Interviewer: The target is bacterial carboxy-S-adenosyl-L-methionine synthase: MKKDTLFATRKEPVPAFDFNESVASVFSDMLERSVPMYRESITRQAELALDFYRSKTLIYDLGCSHGNFGMLAGKRFGDRPFSMVGVDSSPPMIEKYKQRLEQESFRDNIVLVCDRVENLCLGNASVVVVNLTLQFLSLDRRDTLISDIYTALVPGGILLLTEKVLAWDSSIAAVHLDYYSRFKRENGYSELEISQKREALENVLVPETLEVHQQRLARAGFDRMDVWLKWFNFASMIAVKPERPGK

The starting nanobody, numbered sequentially along its chain, is: QVQLVESGGGLVQAGGSLRLSCAASRRLSSFFAVAWFRQAPGKEREFVAKIIWLIGDTTYGDSVKGRFTISRDKGKNTVYLQMDSLKPEDTAVYYCAAIKAIRKTNRPEDFDYWGQGTQVTVSS

A model of the two together, with the target as the first chain:
Amino acid sequence: MKKDTLFATRKEPVPAFDFNESVASVFSDMLERSVPMYRESITRQAELALDFYRSKTLIYDLGCSHGNFGMLAGKRFGDRPFSMVGVDSSPPMIEKYKQRLEQESFRDNIVLVCDRVENLCLGNASVVVVNLTLQFLSLDRRDTLISDIYTALVPGGILLLTEKVLAWDSSIAAVHLDYYSRFKRENGYSELEISQKREALENVLVPETLEVHQQRLARAGFDRMDVWLKWFNFASMIAVKPERPGK
Amino acid sequence: QVQLVESGGGLVQAGGSLRLSCAASRRLSSFFAVAWFRQAPGKEREFVAKIIWLIGDTTYGDSVKGRFTISRDKGKNTVYLQMDSLKPEDTAVYYCAAIKAIRKTNRPEDFDYWGQGTQVTVSS
């Protein structure tokens, strides 16, 4: 796994963050050292996907990047049949994912689509995964995407959503930022790396409060939802589409 | 770099049957869907049928529904078009096409890769 040192040297100016080839080459390390409880979150998501998946439906991994969720889920399915579509707008991320799949027995269970998630006509899904992706969409497009996901899900299907979240109170938000910086230092990032990456993500990554996310899910029609993993400014959520009457 | 190759075209009597095959130079699991289009002389390309590779869901154009069947064989990496009850108006060049995108419409512009086509001629 190639170590992330993208921000190790001083940059003037600090460019806006871009999911380019340089990022793709270090992305596994970046996630492991920048996303708290990352492995726990995707491990449980793979298990939830297995539990809720229905035959002859799709799993959508929207914003799949180089495929950490799909690789883990494919291994967890083992010999069980499944069908997954991974979507990411970054060509280098999709190329990395293709390379990872070449050696796997489940490579033909996963189709990769290089496109923006806003452009998709989703359908016939029992599981949709959105990890650290909604935060990069403009605010006005987030409602539409969540509504499209709801429509695409079969009754009883699930959305698994992980996002960076804002605390409602500004003083608590400051505590969250401080503890997030401590986490990155503990994982070996320098103060320069931490500050430069924060600057690069300014205006590109726009987080929302947990309440806003929950309200968006409710407006789309999800009738059961839960935050099952919370770490200061990160949350992993499940939302369930109602079953058909008289199922 | 992706090559789609159609086969199975030819001359057939009205009321007869024909089966087209589409083979690809790489795994068809690289695409979301595979489709057949056709083009009669002096006309625009017309959507015939589409299959979603992973789950096998199919869609048909109105003019062929009930007579044509699209199918796939994952083991042979091949898509088929079974054409039954053929009519002279089915005479056309038939094209295999593949799409990576997930689109609602079935316009020729939505498809990324195309075969060279195979002629089907239905005599009266």

Designer: All structures and outcomes here come from computation, and none has been measured.

Interviewer: What does Ser30Asp in the binder's CDR1 do?

Designer: It ranks higher than the starting design. Serine and aspartate both only graze the target's Leu112, so the contacts don't explain the gain. The substitution is kept, giving the best design so far.

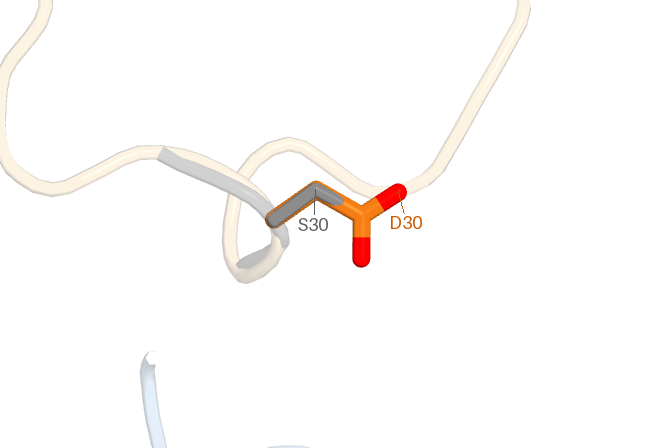
Ser30Asp, with no target residue near enough to draw; close-ups show old side chains in gray, new ones in orange and target residues in blue. The close-ups each come from a single predicted structure, whose polar contacts are dashed; the text goes by what most predictions agree on, which may be fewer bonds.

Interviewer: And Phe32Tyr, in the same loop?

Designer: That ranks far lower than the best design so far. Either ring rests against the target's Val85. The added hydroxyl may be hard to accommodate on this hydrophobic strand surface, though the contacts show no difference.

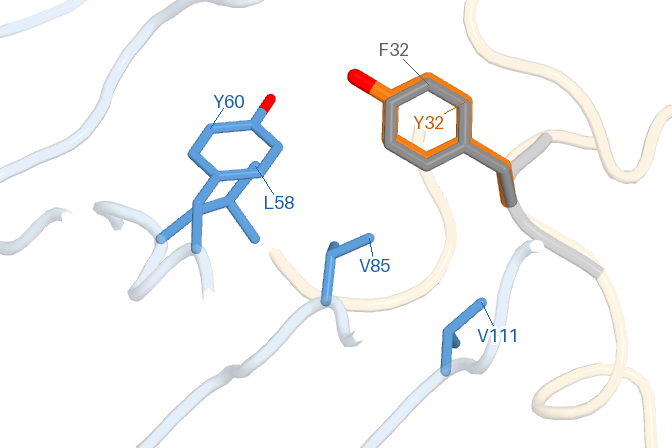
Phe32Tyr with target Leu58, Tyr60, Val85 and Val111.

Interviewer: What about Ile102Thr in CDR3?

Designer: The predicted effect is negative. Isoleucine nestles against the target's Val113, Leu120 and Cys121, and forms a backbone-to-backbone hydrogen bond with Cys121. Threonine still touches Cys121 and hydrogen-bonds to its backbone, but loses the other two residues, probably because it is smaller and more polar.

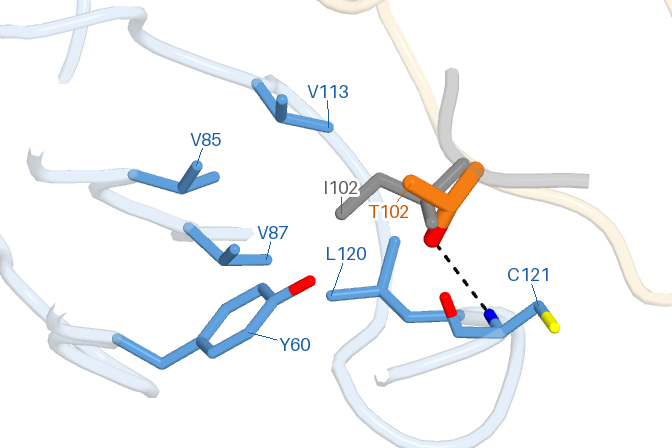
Ile102Thr with target residues including Val113, Leu120 and Cys121.

Interviewer: How does Leu54Ser in CDR2 fare?

Designer: It is predicted to destabilize the complex greatly. Leucine lies against the target's Leu58, Ser83, Asn109 and Val111, whereas the serine variant has no reliable placement on the target. A small polar group likely cannot fill that space.

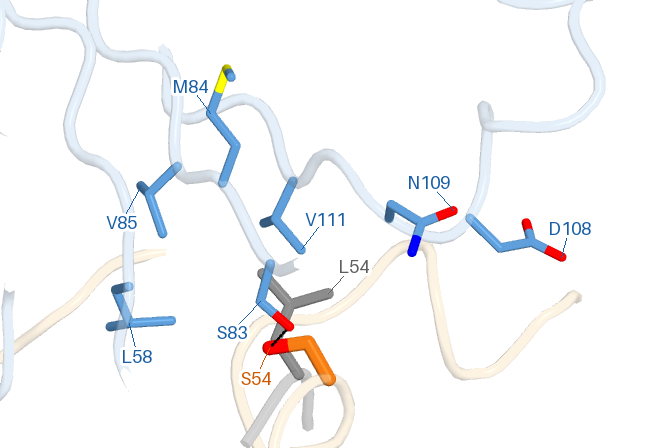
Leu54Ser with target residues including Leu58, Ser83, Asn109 and Val111.

Interviewer: What happens with Ser29Leu in CDR1?

Designer: It ranks much lower. Serine sits against the target's helical Asp108 and hydrogen-bonds to it. Leucine is bulkier and has no hydroxyl to offer, which may be why the binding arrangement becomes uncertain.

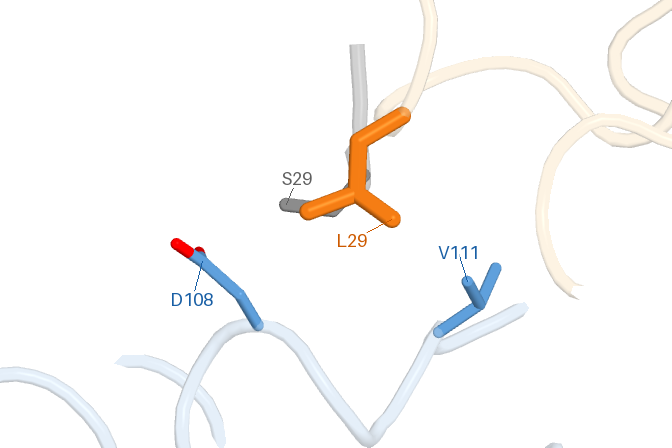
Ser29Leu with target Asp108 and Val111.

Interviewer: Suppose Phe32Tyr is paired with Lys100Ser in CDR3?

Designer: The pair ranks lower, though by less than Phe32Tyr alone. Tyrosine still meets the target's Val85. Serine removes a positive charge near the target's Lys98 and only brushes its Leu112 and Val113, while the binder's Ile102 loses its backbone hydrogen bond to target Cys121. Relieving charge repulsion may offset some of the tyrosine's cost, but neither substitution is kept.

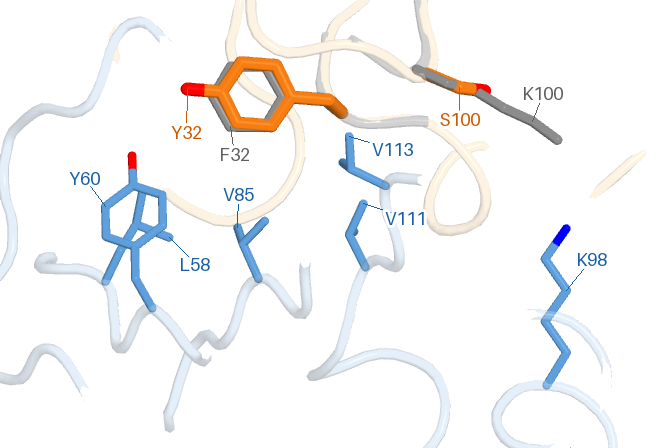
Phe32Tyr and Lys100Ser with target residues including Val85, Lys98 and Val113.

Interviewer: What about Arg27Lys with Ser29Asn, both in CDR1?

Designer: Their predicted effect is strongly negative. Arginine lies against the target's Arg107, despite their like charges, and forms a salt bridge with its Asp108, the serine's partner too. The new residues keep the charge and polarity but alter the geometry, and the binder's position becomes unclear. The two effects can't be separated.

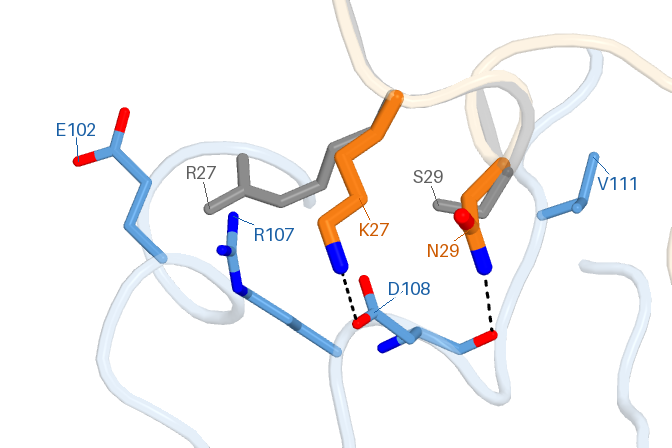
Arg27Lys and Ser29Asn with target Glu102, Arg107, Asp108 and Val111.

Interviewer: And Leu54Asn in CDR2?

Designer: It ranks far lower. The leucine's fit against target Leu58, Ser83, Asn109 and Val111 gives way to an uncertain complex. Asparagine is close to leucine in size, so together with the serine result this suggests the site needs hydrophobic character.

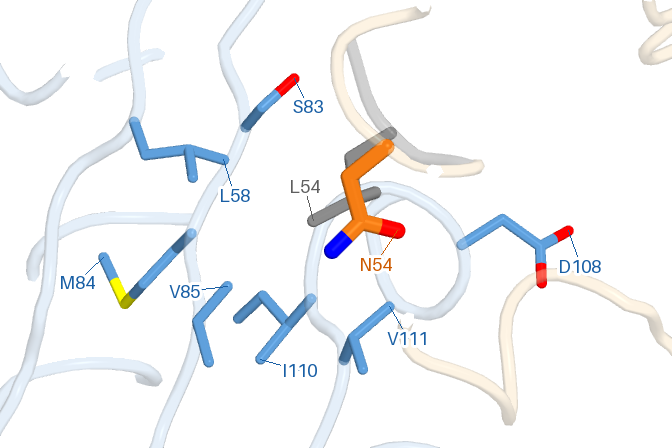
Leu54Asn, overlaid on the earlier design's pose, with target residues including Leu58, Ser83 and Val111.

Interviewer: What does reversing a charge with Arg27Asp do?

Designer: It is predicted to destabilize the complex severely, leaving no dependable placement. Aspartate might seem to suit the target's Arg107, but it gives up the salt bridge and brings negative charge toward the target's Asp108 and Glu102. Those acids appear to matter more.

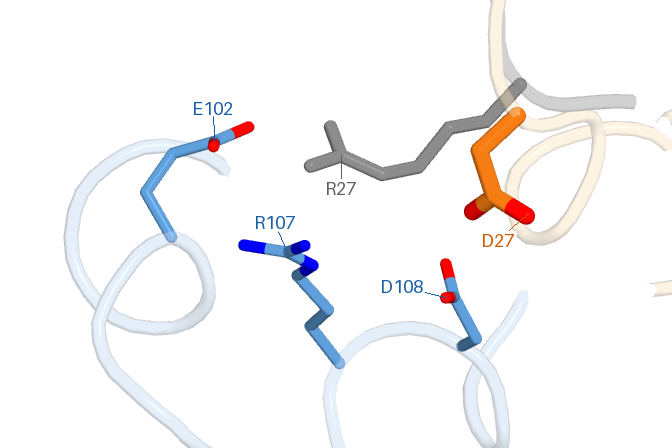
Arg27Asp, overlaid on the earlier design's pose, with target Glu102, Arg107 and Asp108.

Interviewer: How about Ala33Ser in CDR1?

Designer: This variant ranks lower. Neither residue makes lasting contact with the target, but the binder's Arg103 loses its salt bridge to target Asp115. The effect may be indirect, through a shift in CDR3.

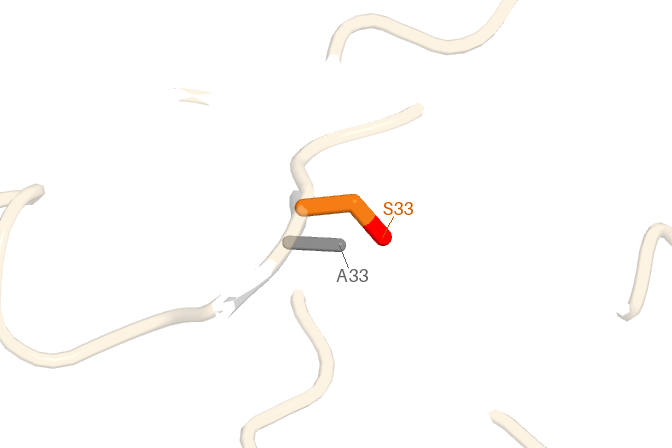
Ala33Ser, with no target residue near enough to draw.

Interviewer: And Phe31Glu in CDR1 together with Arg103Tyr in CDR3?

Designer: The predicted effect is large and negative. Phenylalanine only skims the target's Val111, while arginine pairs with its Asp115. The variant puts a charge near a hydrophobic residue and removes the salt bridge's positive partner. Either could explain why it finds no clear position on the target.

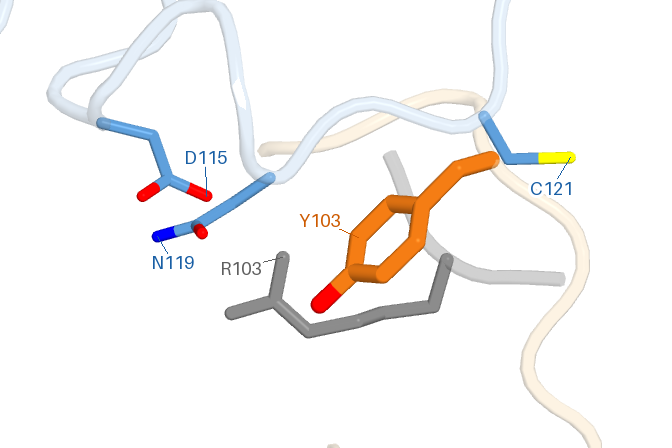
Arg103Tyr, overlaid on the earlier design's pose, with target Asp115, Asn119 and Cys121.

Interviewer: What comes of Ser29Arg with Phe32Tyr?

Designer: They rank much lower. The original contacts with target Asp108 and Val85 can no longer be traced with confidence. Arginine could in principle pair with aspartate, but here it doesn't rescue the tyrosine. Since Phe32Tyr is already costly alone, the arginine's share is unknown.

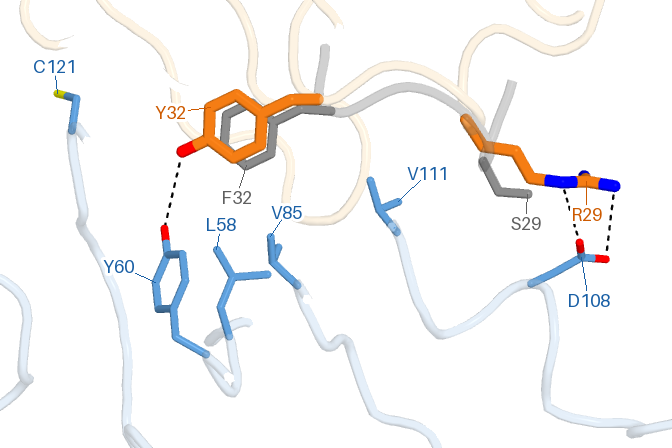
Ser29Arg and Phe32Tyr with target residues including Val85 and Asp108.

Interviewer: What about the isomer swap Ile102Leu in CDR3?

Designer: It is predicted to destabilize the complex substantially. Leucine makes only glancing contact with the target's Leu120 and Cys121, losing both its Val113 and the backbone hydrogen bond. Threonine costs less and, like isoleucine, branches at the beta carbon, so shape seems to matter alongside hydrophobicity.

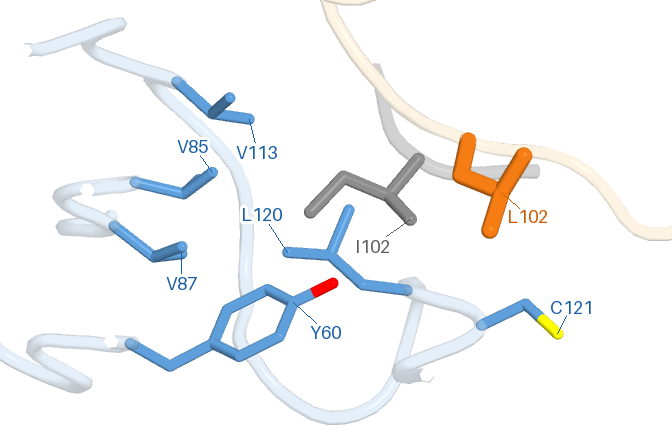
Ile102Leu with target residues including Val113, Leu120 and Cys121.

Interviewer: How do Phe31Leu in CDR1 and Ile55Tyr in CDR2 fare together?

Designer: They rank far lower. In the best design so far, phenylalanine lightly touches the target's Val111, and isoleucine leans on its Leu58 and Asn124. The variant has no trustworthy bound arrangement. Tyrosine may be too large, or the phenylalanine may support its own loop; this pair can't tell us which.

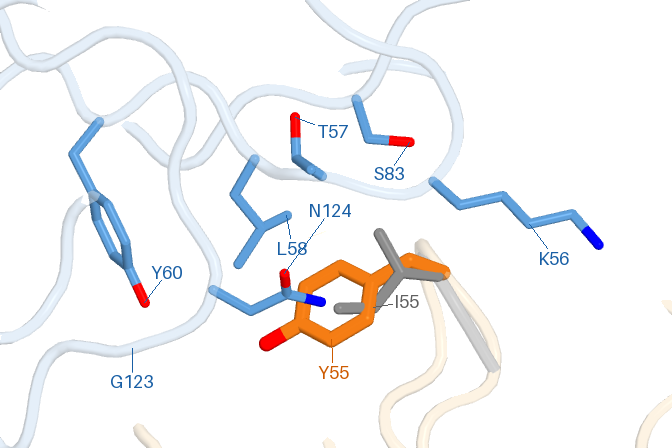
Ile55Tyr, overlaid on the earlier design's pose, with target residues including Lys56, Thr57, Leu58 and Asn124.

Interviewer: And Ile55Val?

Designer: That is predicted to stabilize the complex. Valine keeps the contact with target Leu58 and trades Asn124 for the target's loop residues Lys56 and Thr57. Being a carbon smaller, it may settle more closely against that loop. It joins Ser30Asp in the best design so far.

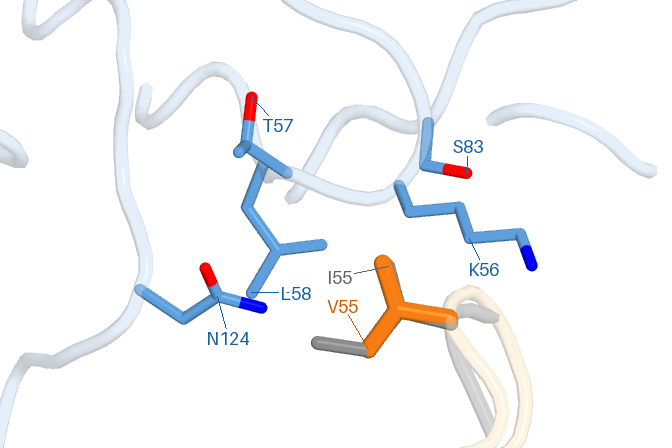
Ile55Val with target Lys56, Thr57, Leu58, Ser83 and Asn124.

Interviewer: What about Ile52Val in CDR2 with Ala101Gly in CDR3?

Designer: The predicted effect is positive, and both are carried forward. Neither isoleucine nor valine at 52 touches the target consistently. Alanine brushes the target's Val113 and Asp115, and glycine only Val113. These contacts don't account for the gain, and neither substitution can be credited alone.

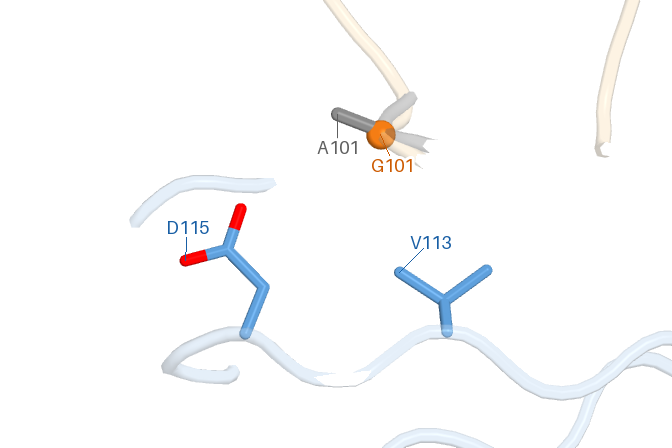
Ala101Gly with target Val113 and Asp115.

Interviewer: What does Ile99Gly in CDR3 do?

Designer: It ranks lower than the best design so far. Neither residue holds a contact with the target, but the binder's neighboring residues shift. Lys100 moves away from target Lys98 and onto target Val113, while the binder's Ile102 loses its close fit against target Val113 and Cys121. Glycine may leave the loop too loose.

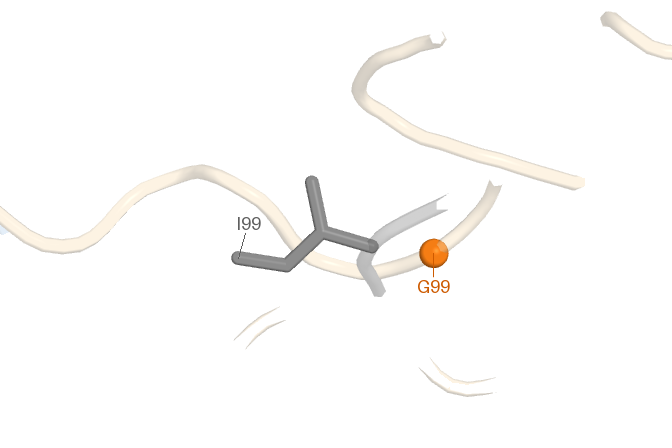
Ile99Gly, with no target residue near enough to draw.

Interviewer: Which design is best overall?

Designer: The one carrying Ser30Asp, Ile52Val, Ile55Val and Ala101Gly. It ranks far higher than the start, with a confidently predicted interface. Its sequence is: QVQLVESGGGLVQAGGSLRLSCAASRRLSDFFAVAWFRQAPGKEREFVAKIVWLVGDTTYGDSVKGRFTISRDKGKNTVYLQMDSLKPEDTAVYYCAAIKGIRKTNRPEDFDYWGQGTQVTVSS

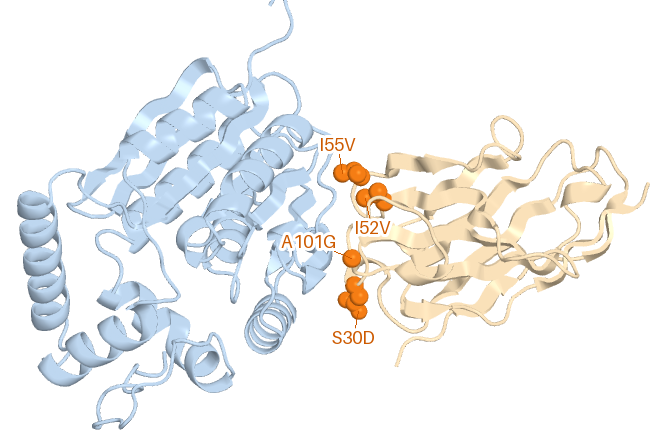
The final complex, with the target pale blue, the binder pale orange and side chains that differ from the start as orange spheres.

Interviewer: So what does this target want from a binder?

Designer: The predictions favor well-fitted hydrophobic side chains over the target's strands and adjoining loops. That means binder Phe32 on target Val85, binder Leu54 by target Leu58 and Val111, and a compact valine at binder position 55 against target Lys56 to Leu58. The binder's beta-branched Ile102 covers target Val113, Leu120 and Cys121, with a backbone hydrogen bond to Cys121.

Around these, they favor keeping the polar partners. Binder Ser29 hydrogen-bonds to target Asp108, and binder Arg103 pairs with target Asp115. Binder Arg27 supplies another salt bridge, to the target's Glu102 in the final design. Binder Asp57 and Lys104 also meet target Asn124 and Cys121, respectively, though neither is varied here.

On the binder, the predictions argue against polar residues at 54, tyrosine at 32, leucine at 29, aspartate at 27, and threonine or leucine at 102. They also disfavor serine at 33 and glycine at 99, positions that lack steady target contact but seem to help hold CDR3 in place.